Nanobody substitutions against 7,8-dihydroneopterin aldolase

The target, 7,8-dihydroneopterin aldolase: MDTMTLNGMKFYGYHGVFAEENKLGQQFWVDLVLRMDLEKAAQSDDLNESINYAELHALTKKIVEGPPCKLIEALAGRIASSLLQTYTGIHELTVRVTKPNPPFDIHFDGVVVELRRKRDEHGQIVPV

The starting nanobody, numbered sequentially along its chain: QVQLVESGGGMVQPGGSLRLSCAASGFTFSSYAMAWVRRAPGKGPEWVSTILYDSVLTYYADSVKGRFTISRDNAKNTLYLQMNSLKPEDTALYYCARNGGYYRLTSMYGLDYWGQGTQVTVSS

All structures and effects on binding are predictions from scoring modelled interfaces, not measurements.

Q: What does Y102P do? In the starting design, the first incumbent, CDR3 residue Y102 rests against target G89, and their backbones share a hydrogen bond.

A: Predicted affinity is about the same, so the incumbent stays. Proline keeps that bond, although binder G101 loses its bond to the backbone of target T88. The aromatic ring appears dispensable.

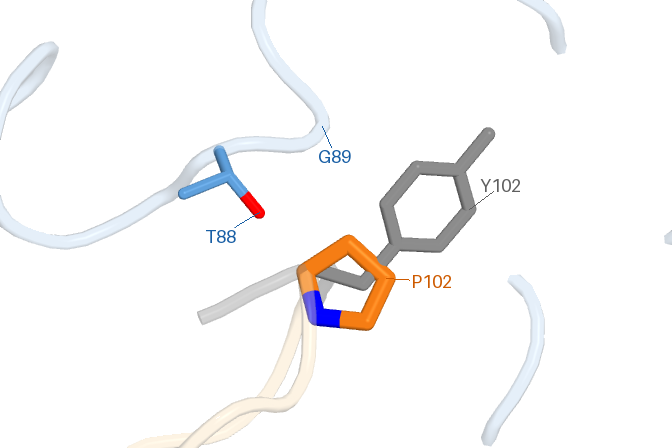
Y102P beside target T88 and G89, with the old side chain gray, the new one orange and target residues blue. These views use one predicted model apiece and draw its polar contacts as dashes; the description keeps to bonds found in a majority of the models.

Q: What about Y109H in CDR3, where tyrosine touches target N48 and hydrogen-bonds to E49?

A: It is expected to make little difference and is not kept. Histidine still touches target N48 and bonds to its backbone, perhaps offsetting the lost E49 bond. Binder Y53 also loses its bond to target Q85.

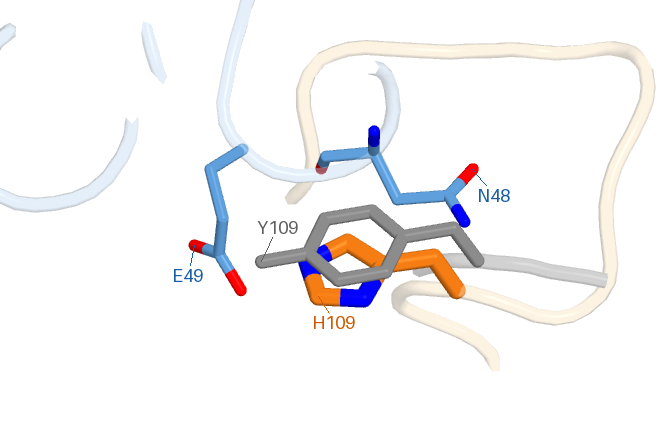
Y109H with target N48 and E49.

Q: How does R104N fare? This CDR3 arginine hydrogen-bonds to the backbones of target L47 and S50 and lies against L47 and N52.

A: Predicted affinity is lower, and the binder cannot be placed reliably. Asparagine may be too short to reach those backbone groups.

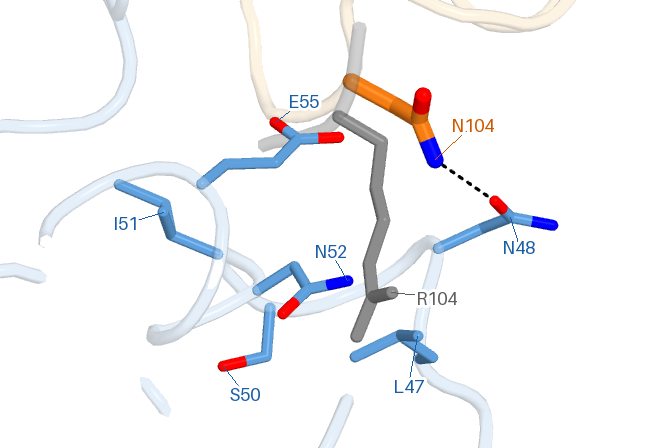
R104N near target L47, S50 and N52.

Q: What follows from Y53A in CDR2, where tyrosine touches and hydrogen-bonds to target Q85?

A: The design is roughly level by the score, and the incumbent stays. Its modelled position is uncertain, so contacts cannot explain why removing the ring is tolerated.

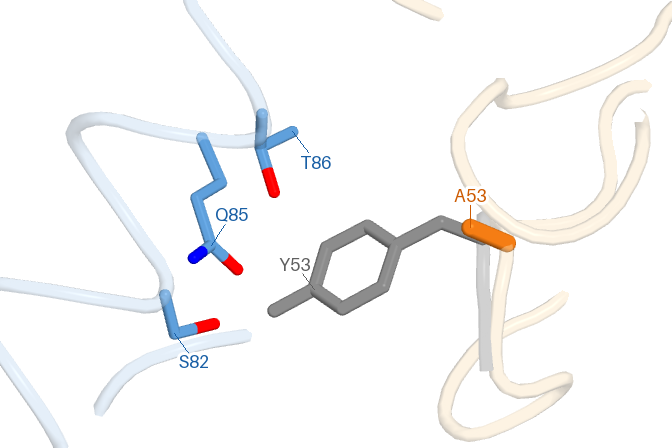
Y53A beside target S82, Q85 and T86.

Q: And L57Q? This CDR2 leucine sits against A58, L59 and K62 on a target helix.

A: It is predicted to destabilize the complex. No dependable pose emerges, but a polar amide probably suits this largely nonpolar patch less well than leucine.

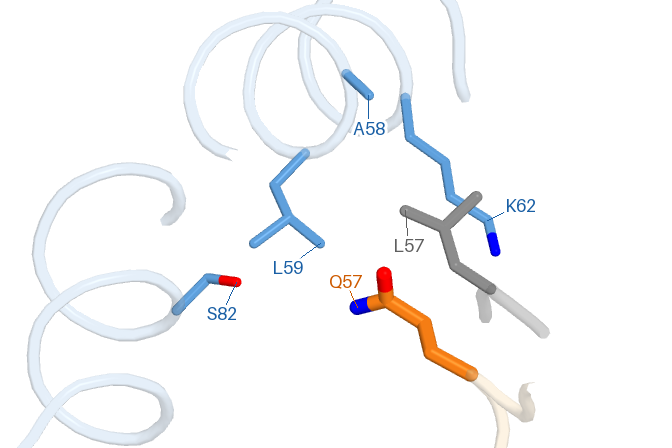
L57Q with target A58, L59 and K62.

Q: What does G101H+R104N do in CDR3? The backbone of G101 bonds to target T88, while R104 bonds to target L47 and S50.

A: The pair is expected to reduce affinity, and the binding geometry is unresolved. R104N is already unfavorable alone, so the histidine's part is unknown.

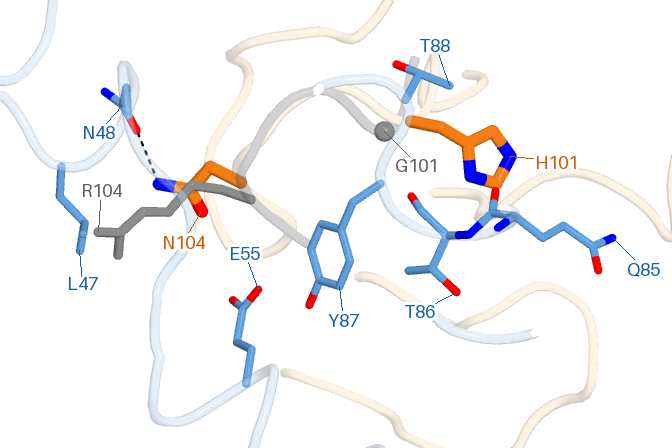
G101H+R104N with target L47, N48, E55 and T88.

Q: How about L52M+R104L? L52 in CDR2 touches target L59, and R104 reaches target L47, S50 and N52.

A: This design is inferior by the score and has no trustworthy pose. Leucine cannot make arginine's side-chain hydrogen bonds, a plausible cost, though methionine may contribute too.

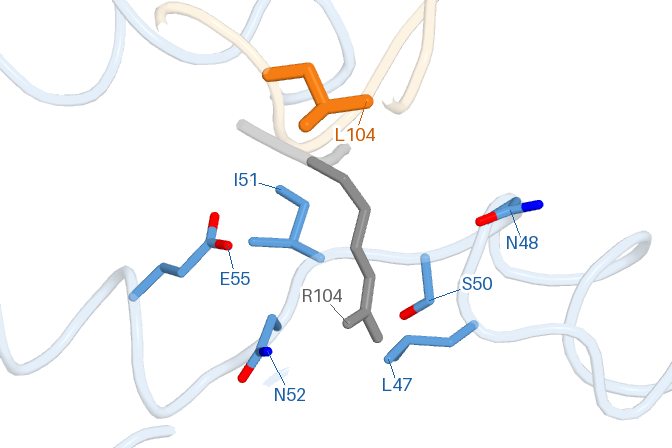
R104L near target L47, S50 and N52.

Q: What happens with Y103K+L105Y in CDR3? Y103 contacts target M36, E49, S50, I51 and G89 and bonds to the D37 backbone. L105 touches target E55, T86 and Y87, with its backbone bonded to E55.

A: Together they are expected to hurt, and the new contacts are uncertain. Losing a broad ring at 103 or crowding the space at 105 could be responsible.

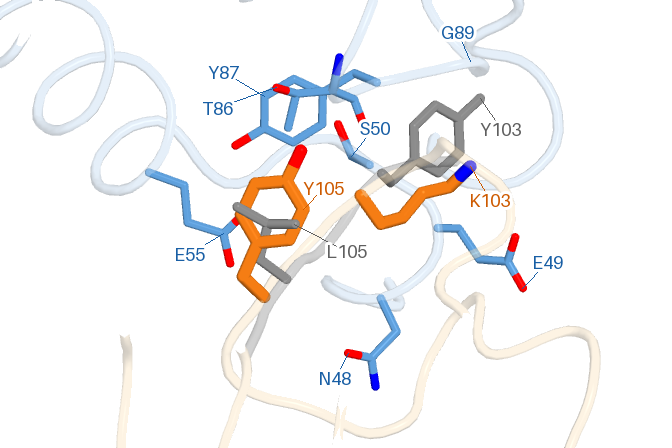
Y103K+L105Y laid onto the earlier design's pose, near target E49, S50, E55, T86 and Y87.

Q: And Y103W+Y109N? Binder Y103 lies among target M36, D37, E49, S50, I51 and G89, while Y109 meets target N48 and E49.

A: Predicted affinity hardly moves, leaving the incumbent in place. Tryptophan retains target M36, E49, S50 and I51, and asparagine retains N48, but the bonds to D37 and E49 disappear. Covering this surface may matter more than making those bonds.

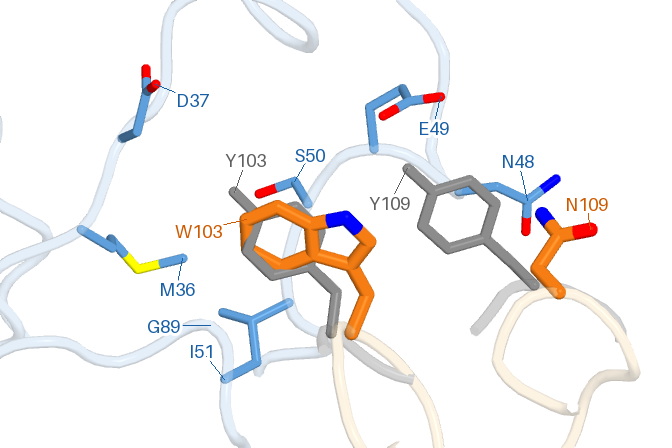
Y103W+Y109N with target M36, D37, N48, E49, S50 and I51.

Q: What does V56L do in CDR2, where valine touches target K62?

A: Predicted affinity is much higher, and this design becomes the incumbent. Leucine contacts target L59 and I63 as well as K62. Its longer reach probably buries more of the helix's hydrophobic face, outweighing the loss of hydrogen bonds from binder Y53 to target Q85 and binder Y109 to target E49.

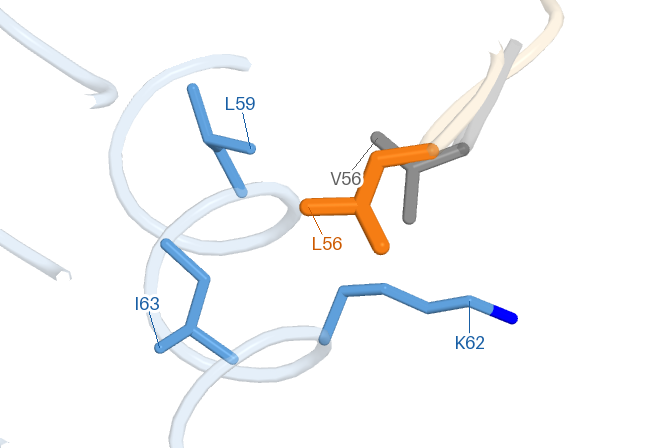
V56L beside target L59, K62 and I63.

Q: How does G100L+T106Q fare in CDR3? G100 bonds through its backbone to target T88, and T106 bonds to target E55 through both backbone and side chain.

A: The pair is expected to enhance affinity and is carried forward. L100 adds a backbone-to-backbone bond with target T88 as binder G101 loses its own. Q106 keeps the bonds to target E55 and also leans against it. Binder Y103 gains a backbone bond to target N52, and Y109 touches and bonds to target E49. The loop may settle differently, but this comparison cannot divide the credit.

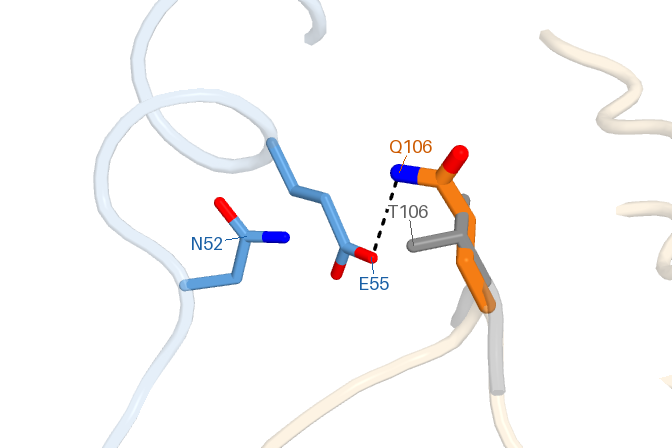
T106Q with target N52 and E55.

Q: What about Y103R? The tyrosine now touches target M36, E49, S50 and I51 and bonds to the backbones of D37 and N52.

A: It is expected to leave affinity essentially unchanged and is not adopted. Arginine preserves most contacts and bonds to the target E49 backbone, suggesting that its long side chain can stand in for the ring. Nearby, binder Y102 trades packing against target T88 for a hydrogen bond, and Y109 stops resting against target E49.

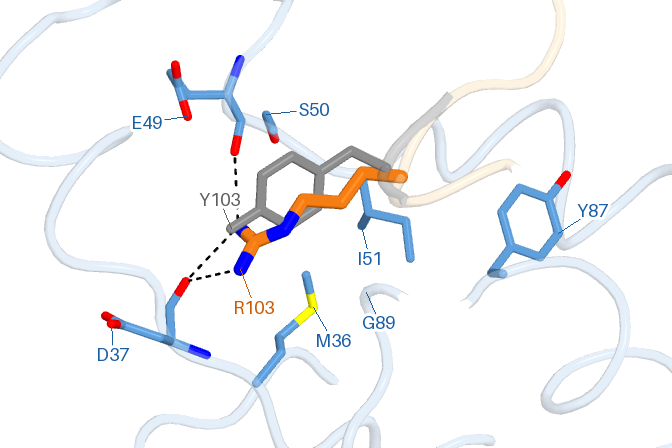
Y103R among target M36, D37, E49, S50 and I51.

Q: What does Y53F do? In the incumbent, this tyrosine touches target Q85 without a hydrogen bond.

A: Removing the hydroxyl is expected to reduce affinity, so tyrosine stays. Phenylalanine still touches target Q85, while binder Y109 loses packing against target E49. These contacts do not readily explain the result, especially as alanine is tolerated here in the starting design.

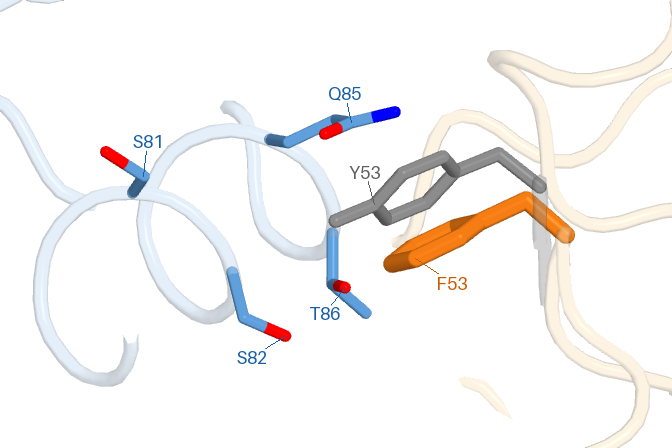
Y53F near target S81, S82, Q85 and T86.

Q: And Y102I? This tyrosine now lies against target T88 and G89, with its backbone bonded to G89.

A: The substitution is predicted to stabilize the complex and joins the incumbent. Isoleucine keeps only the backbone bond, while binder Y53 gains contact with target S82. Since proline also keeps the bond without a benefit in the starting design, isoleucine's branched side chain may help by favoring an extended backbone.

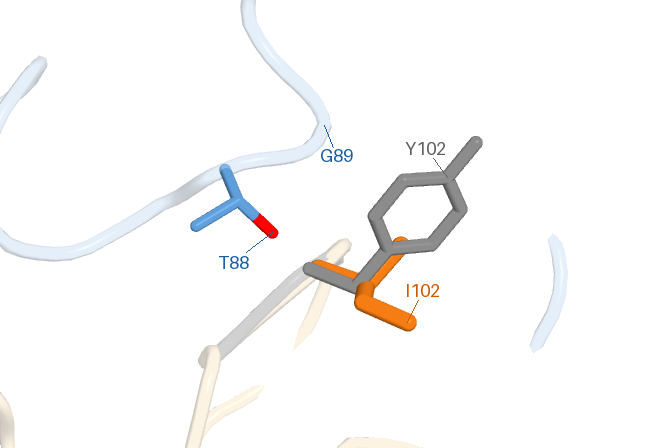
Y102I beside target T88 and G89.

Q: What comes of A33S in CDR1, where alanine has no consistent contact with the target?

A: The design is superior by the score and becomes the incumbent. Serine only grazes target T86, and binder Y53 loses its contact with target S82, so the contacts leave the gain unexplained.

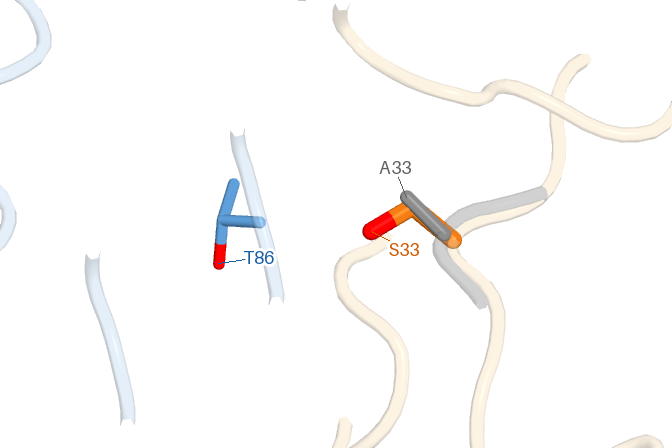
A33S with target T86.

Q: How does L100G fare? It restores glycine where the leucine's backbone bonds to target T88.

A: Predicted affinity is far lower, so leucine stays. Glycine still bonds to target T88, but the backbone-to-backbone bond shifts back to binder G101. Binder Y103 loses its bond to target N52, and binder L52 its contact with target T86. This reversal isolates position 100 and suggests that leucine holds CDR3 in a shape that flexible glycine maintains poorly.

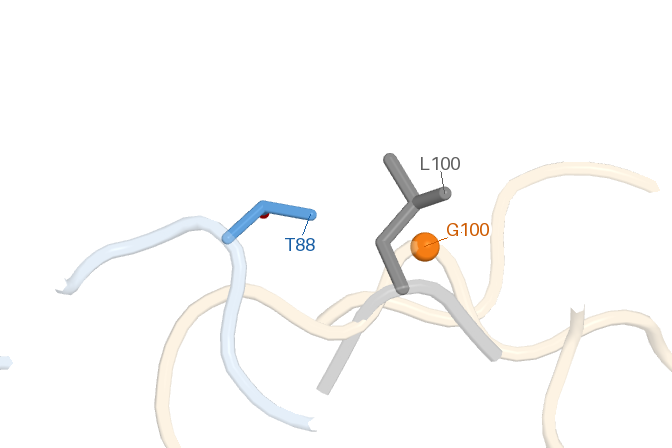
L100G beside target T88.

The best design overall carries A33S+V56L+G100L+Y102I+T106Q, with a confidently modelled interface and predicted affinity far above the start: QVQLVESGGGMVQPGGSLRLSCAASGFTFSSYSMAWVRRAPGKGPEWVSTILYDSLLTYYADSVKGRFTISRDNAKNTLYLQMNSLKPEDTALYYCARNLGIYRLQSMYGLDYWGQGTQVTVSS

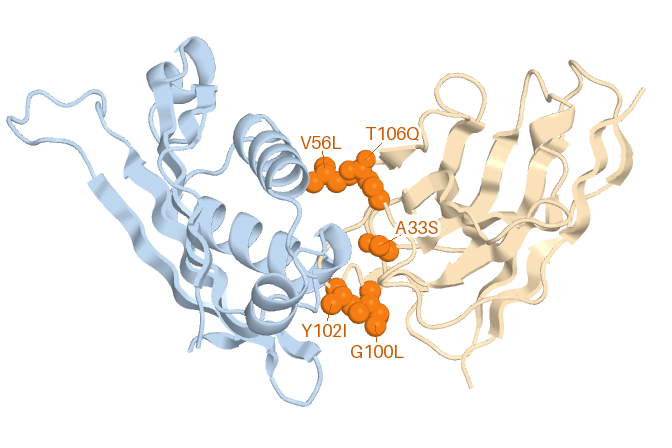
The whole final complex, with the target pale blue, the binder pale orange and side chains that differ from the start as orange spheres.

Q: What does this target want from a binder?

A: The predictions favor hydrophobic coverage of the target helix bearing A58, L59, K62 and I63. Binder leucines 52, 56 and 57 supply it, and the extra reach of leucine over valine at 56 brings a large predicted gain.

They also favor a CDR3 that hydrogen-bonds to the target's backbone. Leucine at 100 and isoleucine at 102 pair through their own backbones with target T88 and G89, while arginine at 104 reaches target L47 and S50. Position 103 suits a large side chain, with tyrosine, arginine and, in a paired substitution, tryptophan faring similarly. Binder L105 and Q106 engage target E55, though neither is tested alone. Serine at 33 is preferred for unclear reasons, and 109 tolerates change.

The predictions argue against glycine at 100, glutamine at 57, asparagine at 104 and phenylalanine at 53. They also disfavor L52M+R104L and Y103K+L105Y, although the responsible substitution in each pair is unknown.